Target, the T9SS type A sorting domain-containing protein from Flavobacterium sp.: LSTNSFMTEALTVSPNPAQTHFTLSGGQAMHYTLYTLTGGWVSEGELTADSRTVSVVGLAPGVYLLALETEGLQQTVKVVVAP

Starting binder, a nanobody, numbered like the target sequentially along the chain shown: EVQLQASGGGLVQAGGSLRLSCAASGRTDSIFRMAWFRQAPGKEREFVTAIYWRSGYTSYTDSVKGRFTISRDNAKNTVYLEMNSLKPEDTAVYYCATALRGGGFPYGSEEEYDYWGQGTQVTVSS

Everything said here about binding comes from scoring the interfaces of predicted structures; nothing was measured at the bench.

## Mutant 1: positions 52 and 107

Here's the takeaway for Y to F at position 52 together with Y to R at position 107: binding was predicted to deteriorate badly. In the parent, the binder's Y52, in CDR2, lay against H31 and E69 of the target and hydrogen-bonded to E69. Its Y107, in CDR3, covered E69, T70 and E71, paired backbone to backbone with T70, and used its side chain to hydrogen-bond to the backbone of E71. The mutant's model gave no trustworthy placement, so none of these contacts could be counted on. F52 lacks the hydroxyl and R107 lacks the aromatic ring, and either loss may have mattered; the pair can't be separated. The parent stayed.

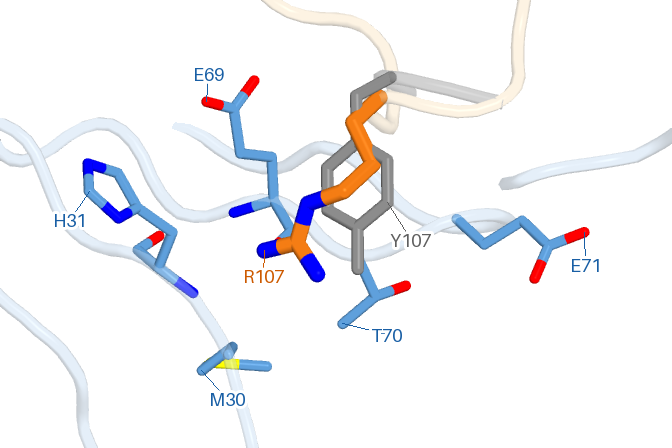
Close-up of Y to R at position 107 laid onto the parent's pose, with the old side chain in gray, the new one in orange and target residues M30, H31, E69, T70 and E71 in blue. Only one of the repeated predictions is pictured each time, with dashes for its possible hydrogen bonds; the discussion ignores those that don't recur across predictions.

## Mutant 2: position 55

Computationally, the binder carrying S to H at position 55 bound far less favorably than the parent. S55 sits in CDR2, where its small side chain rested against the target's E44. With histidine there, the prediction no longer settled on a reliable complex. A plausible reason is shape: a stiff ring is harder to fit than a small serine at a spot already in contact with the target. The change was dropped.

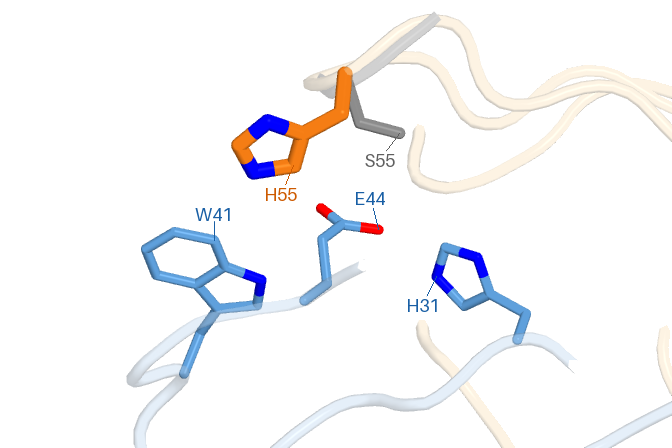
Close-up of S to H at position 55 laid onto the parent's pose, with target residues H31, W41 and E44.

## Mutant 3: position 33

Introduced into this binder, R to M at position 33 was a severe setback for predicted binding. R33, in CDR1, formed a salt bridge with the target's E69, positive against negative. Methionine is long enough to reach into similar space but carries no charge, so it can't replace that salt bridge, and the model lost its dependable pose. The inference is that E69 was left without its charged partner. The parent was kept.

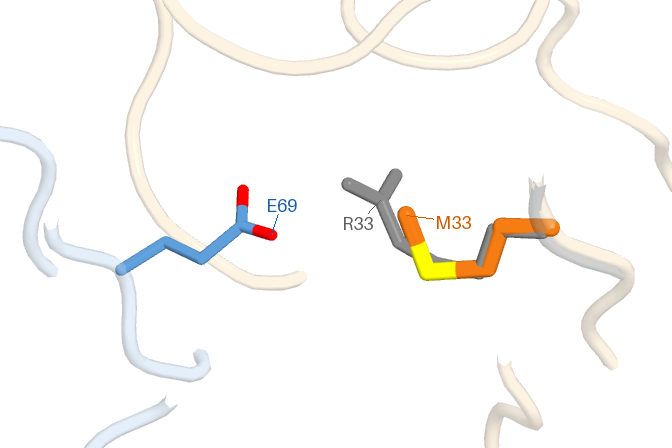
Close-up of R to M at position 33 laid onto the parent's pose, with target residue E69.

## Mutant 4: position 33

Here's the takeaway for R to Y at position 33: predicted binding again fell a long way below the parent's. The residue at stake was the same CDR1 arginine, with its salt bridge to E69 of the target. Tyrosine brings an aromatic ring and a hydroxyl, so it could in principle hydrogen-bond to a carboxylate, but it is normally uncharged. That probably wasn't enough to make up for the lost salt bridge, and no firm binding mode emerged. The parent carried on unchanged.

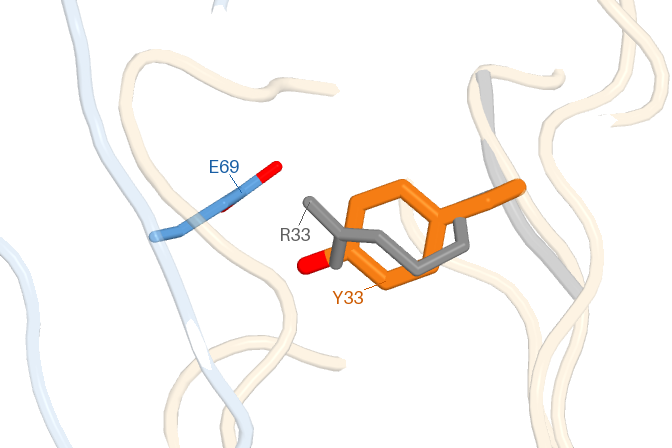
Close-up of R to Y at position 33 laid onto the parent's pose, with target residue E69.

## Mutant 5: position 103

Computationally, the binder carrying G to A at position 103 bound much less favorably than the parent. This is a tiny change, one added methyl group, in a CDR3 residue that only grazed the target's Q74. The contacts therefore don't account for so large a predicted loss. One possibility is that the loop needs the backbone freedom that glycine has and alanine lacks. The model offered no reliable complex in which to check this, and the glycine stayed.

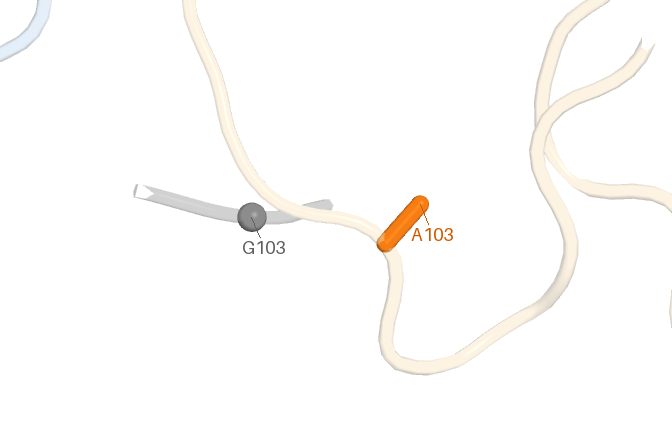
Close-up of G to A at position 103 laid onto the parent's pose, where no target residue is close enough to be drawn.

## Mutant 6: positions 54 and 109

Introduced into this binder, R to K at position 54 together with S to K at position 109 was a large setback for predicted binding. R54, in CDR2, lay against the target's W41, while S109, in CDR3, came only marginally near E71. Both new residues are positively charged, and K109 might have been expected to suit the acidic E71, yet the prediction lost its footing. Arginine's broad, flat end group can cover an aromatic ring better than lysine's slimmer one, which may be part of the story, but the two changes came together and neither can be blamed alone. The parent remained in place.

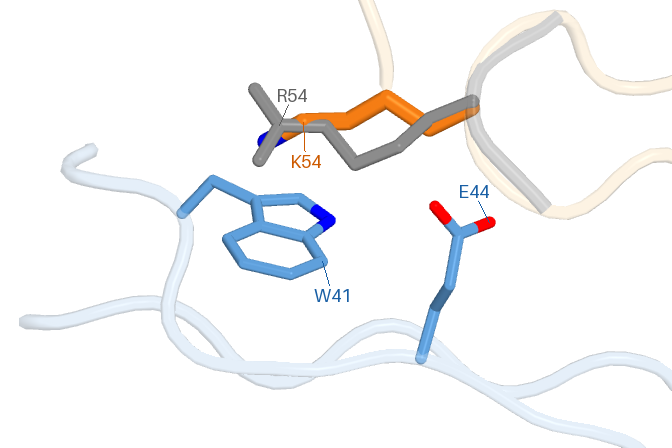
Close-up of R to K at position 54 laid onto the parent's pose, with target residues W41 and E44.

## Mutant 7: positions 52 and 103

Here's the takeaway for Y to N at position 52 together with G to N at position 103: binding was predicted to deteriorate sharply. Y52 had been in contact with H31 and E69 of the target, with a hydrogen bond to E69, and G103 had only brushed Q74. Asparagine is polar and could still hydrogen-bond, but it is much smaller than tyrosine and has no ring to lay against H31. That may explain part of the loss. The change at 103 could equally have contributed, and the uncertain model doesn't settle it. Neither was carried forward.

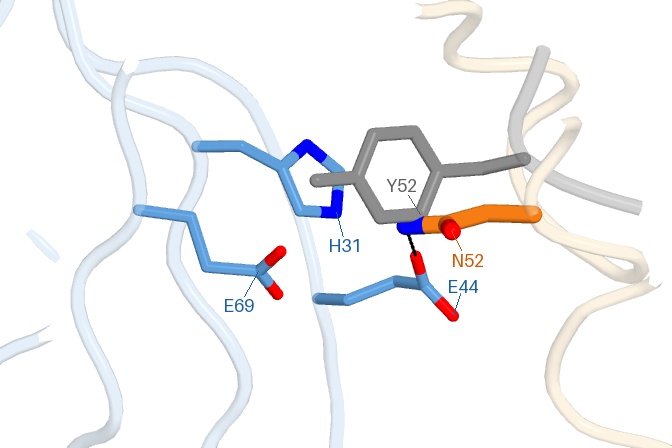
Close-up of Y to N at position 52, with target residues H31, E44 and E69.

## Mutant 8: position 33

Computationally, the binder carrying R to N at position 33 bound far less favorably than the parent. The parent's arginine formed a salt bridge with the target's E69. Asparagine is polar but short and uncharged, so it could neither reach as far nor supply the positive charge. The expected result is an unpaired E69, and the model found no convincing arrangement to replace the old one. The arginine was retained.

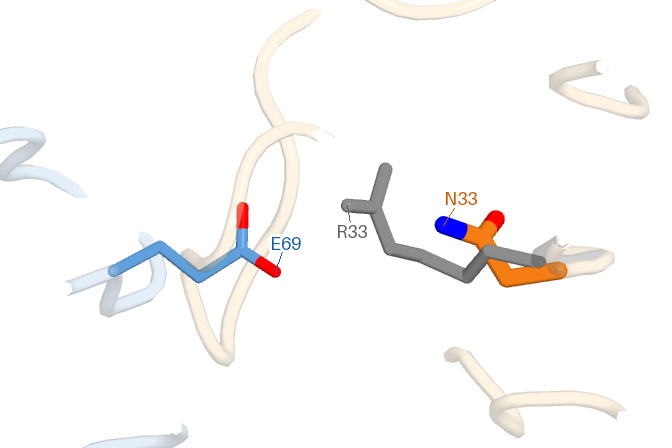
Close-up of R to N at position 33 laid onto the parent's pose, with target residue E69.

## Mutant 9: position 52

Introduced into this binder, Y to K at position 52 was a major setback for predicted binding. On paper, a lysine facing the acidic E69 of the target looks reasonable. What it replaced, though, was a tyrosine that both lay against H31 and E69 and hydrogen-bonded to E69. Lysine has charge but no aromatic face, and the likely inference is that charge doesn't substitute for the ring here. With no dependable pose to inspect, that remains a reading rather than an observation. The tyrosine stayed.

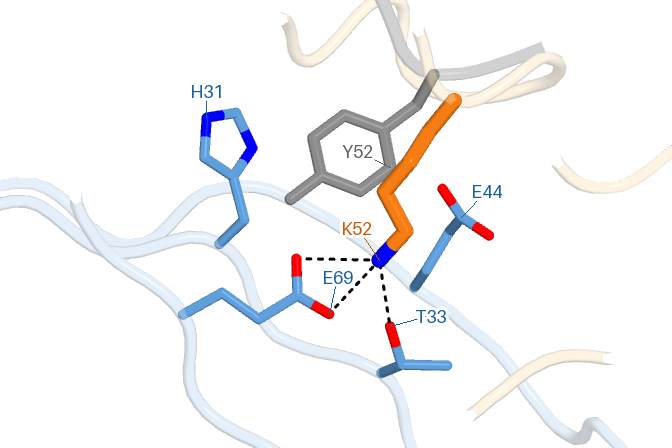
Close-up of Y to K at position 52, with target residues H31, T33, E44 and E69.

## Mutant 10: positions 54 and 57

Here's the takeaway for R to F at position 54 together with Y to S at position 57: predicted binding dropped far below the parent's. Both residues belong to CDR2. R54 rested on the target's W41, and Y57 spread over H31, G45 and E46. F54 could in principle stack on W41, but S57 is far too small to cover what the tyrosine covered. That loss of surface is a reasonable suspect, though the pairing leaves the share of each change open, and the modelled complex was not reliable. The parent was kept.

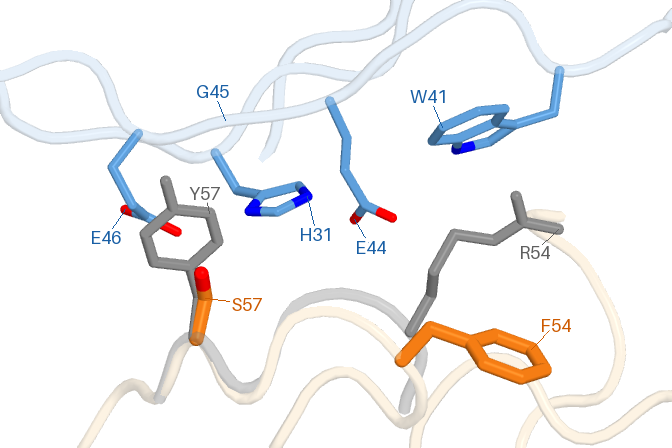
Close-up of R to F at position 54 and Y to S at position 57 laid onto the parent's pose, with target residues H31, W41, E44, G45 and E46.

## Mutant 11: position 102

Computationally, the binder carrying G to A at position 102 bound favorably compared with the parent. In CDR3, G102 had scarcely met the target's Y35. As alanine, it lay against Y35, and its backbone hydrogen-bonded to that same residue. The added methyl group is small and nonpolar, which plausibly suits a place beside an aromatic ring. This was a single change, so the predicted gain belongs to it alone. A102 was carried forward, and this mutant became the new parent.

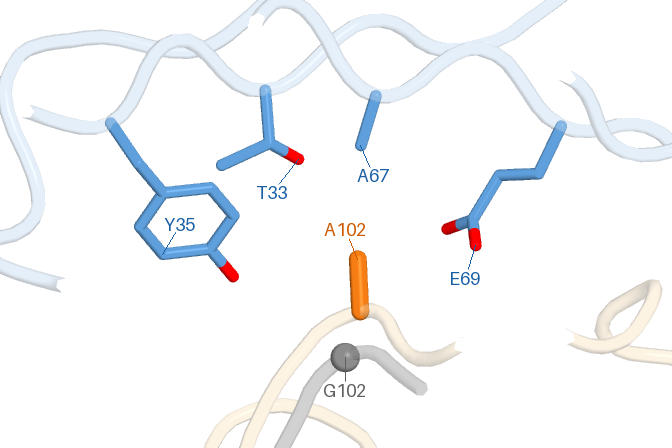
Close-up of G to A at position 102, with target residues T33, Y35, A67 and E69.

## Mutant 12: position 33

Introduced into this binder, R to K at position 33 was a heavy setback for predicted binding. This is the most conservative swap available at the site: lysine keeps the positive charge that faced the target's E69 in the arginine's salt bridge. Even so, the prediction lost its confident complex. Charge alone therefore seems insufficient, and arginine's larger end group, with more ways to hydrogen-bond, may be what the site depends on. The new parent kept R33.

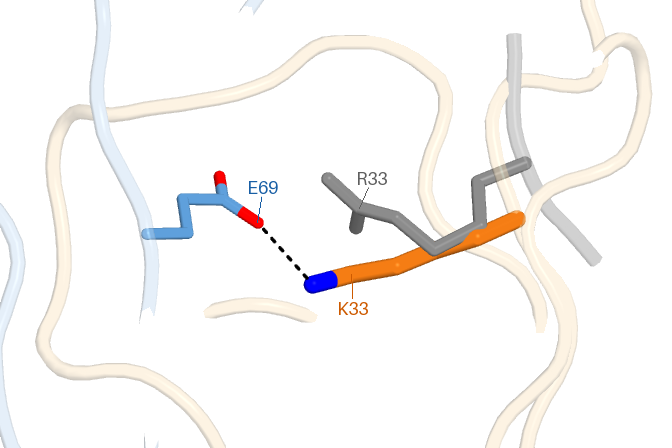
Close-up of R to K at position 33, with target residue E69.

## Mutant 13: positions 52 and 108

Here's the takeaway for Y to R at position 52 together with G to D at position 108: binding was predicted to deteriorate greatly. Y52 had supplied its contact with H31 and E69 and its hydrogen bond to E69. G108, in CDR3, paired backbone to backbone with the target's E71. Aspartate at 108 put a negative charge near that acidic residue, where repulsion would be expected, while R52 gave up the tyrosine's ring. Either could have done the damage, and no sound pose was left to tell them apart. The parent stood.

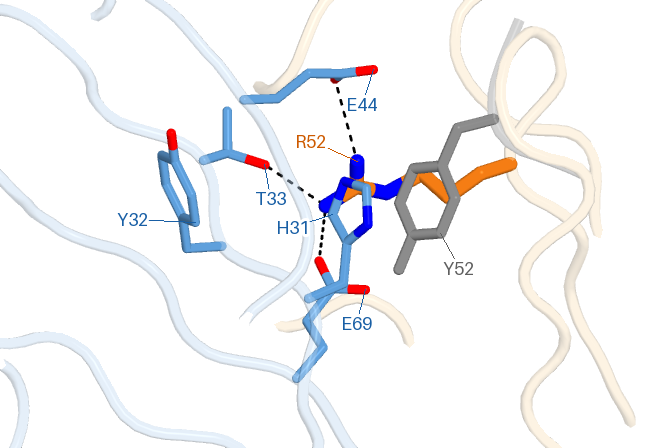
Close-up of Y to R at position 52, with target residues H31, Y32, T33, E44 and E69.

## Mutant 14: positions 54 and 112

Computationally, the binder carrying R to F at position 54 and E to D at position 112 bound far less favorably than the parent. R54 had its place against the target's W41. E112, in CDR3, was an awkward neighbor to begin with, its negative charge sitting close to that of E69. Aspartate is shorter but just as negative, so the change did nothing to remove the clash of like charges. The contacts don't show which substitution cost more, and the model was too unsure to help. Neither was kept.

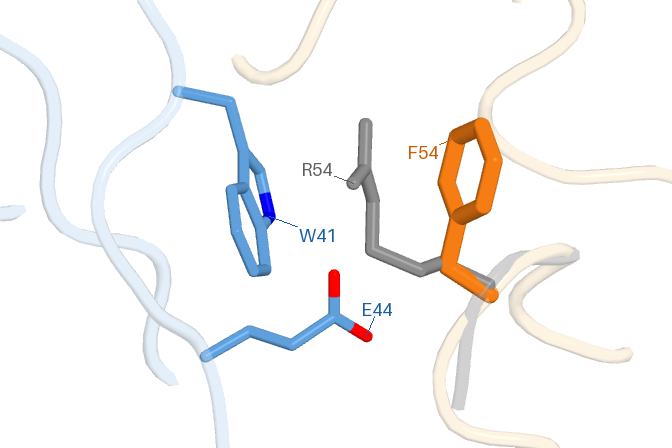
Close-up of R to F at position 54 laid onto the parent's pose, with target residues W41 and E44.

## Mutant 15: positions 32 and 54

Introduced into this binder, F to V at position 32 together with R to E at position 54 was a serious setback for predicted binding. F32, in CDR1, lay against the target's T33, and R54 against W41. Valine is smaller and has no ring, while glutamate swaps a positive charge for a negative one on a target face that already includes E44. The charge reversal looks the more drastic of the two, but that is a guess, since they were never separated. The parent went on as before.

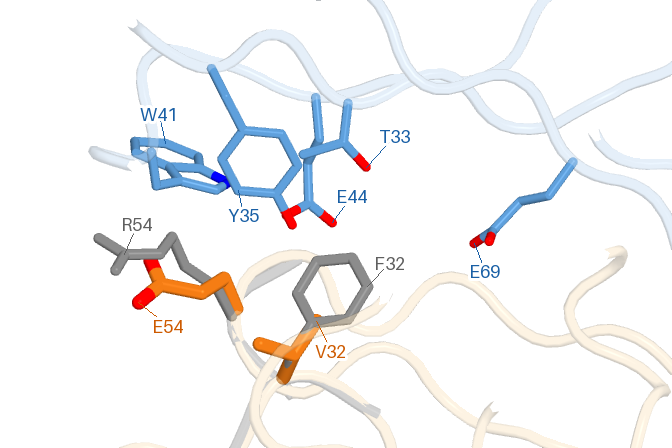
Close-up of F to V at position 32 and R to E at position 54 laid onto the parent's pose, with target residues T33, Y35, W41, E44 and E69.

## Mutant 16: positions 55 and 105

Here's the takeaway for S to K at position 55 together with F to Y at position 105: predicted binding improved. In the parent, S55 touched the target's E44 and hydrogen-bonded to it. K55 no longer showed that hydrogen bond, but it lay against both W41 and E44. A long, flexible, positively charged side chain is a natural neighbor for an acidic residue, which may explain the gain. Y105, in CDR3, sat at the margin near E69 and Q74 just as F105 had, so its contacts reveal no contribution, though none can be excluded. Both changes were carried forward into a new parent.

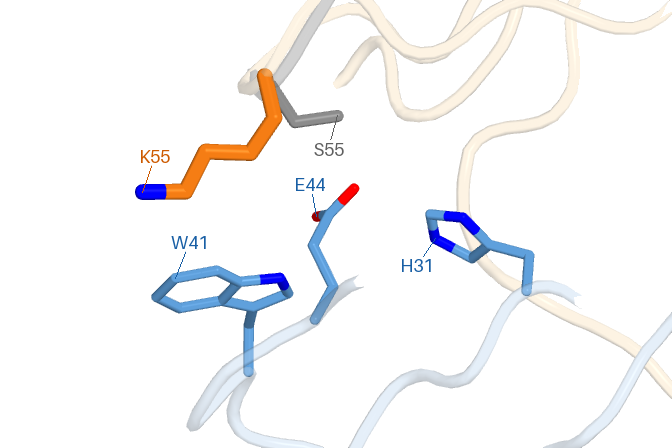
Close-up of S to K at position 55, with target residues H31, W41 and E44.

## Mutant 17: position 107

Computationally, the binder carrying Y to S at position 107 bound far less favorably than the parent. Y107 had covered E69, T70 and E71 of the target, with a backbone pairing to T70 and a side-chain hydrogen bond to the backbone of E71. Serine keeps a hydroxyl but loses the ring and most of the bulk, so it probably couldn't cover the same surface. The prediction gave no credible complex, and the tyrosine was retained.

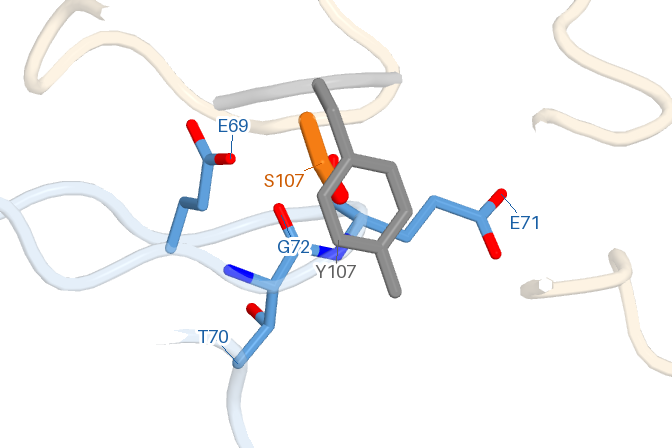
Close-up of Y to S at position 107 laid onto the parent's pose, with target residues E69, T70, E71 and G72.

## The final design

The best design was therefore the parent from mutant 16, carrying A102, K55 and Y105. It was predicted to bind far better than the starting nanobody, with a confidently modelled interface.

Final binder: EVQLQASGGGLVQAGGSLRLSCAASGRTDSIFRMAWFRQAPGKEREFVTAIYWRKGYTSYTDSVKGRFTISRDNAKNTVYLEMNSLKPEDTAVYYCATALRAGGYPYGSEEEYDYWGQGTQVTVSS

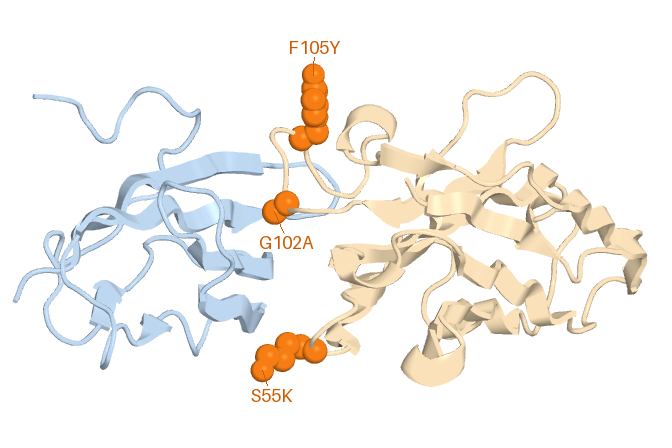
The whole final complex, with the target in pale blue, the binder in pale orange and the side chains that differ from the start shown as orange spheres.

## What this target wants from a binder

The predictions favor an arginine at binder position 33, facing the target's E69. Methionine, tyrosine, asparagine and lysine each failed there alone, so neither length, polarity nor positive charge was enough by itself.

They also favor large aromatic residues at 52 and 107. Lysine alone at 52 and serine alone at 107 were both costly; the other replacements there failed too, but in company with second changes. Y57 probably belongs in the same group, on thinner evidence.

Near W41 and E44, a lysine at 55 looks favorable, with the caution that it arrived alongside Y105. Histidine at 55 did not work. Arginine at 54 is the safe choice, since lysine, phenylalanine and glutamate all accompanied losses, though never alone.

In CDR3, small differences counted: alanine was favored at 102, beside Y35, while glycine was favored at 103, where even alanine was costly. G108 is best left alone, on the evidence of one paired change.

What to avoid, then, is trading away the tyrosines' rings or R33's salt bridge, and, as a matter of general chemistry, adding negative charge opposite E44, E69 and E71.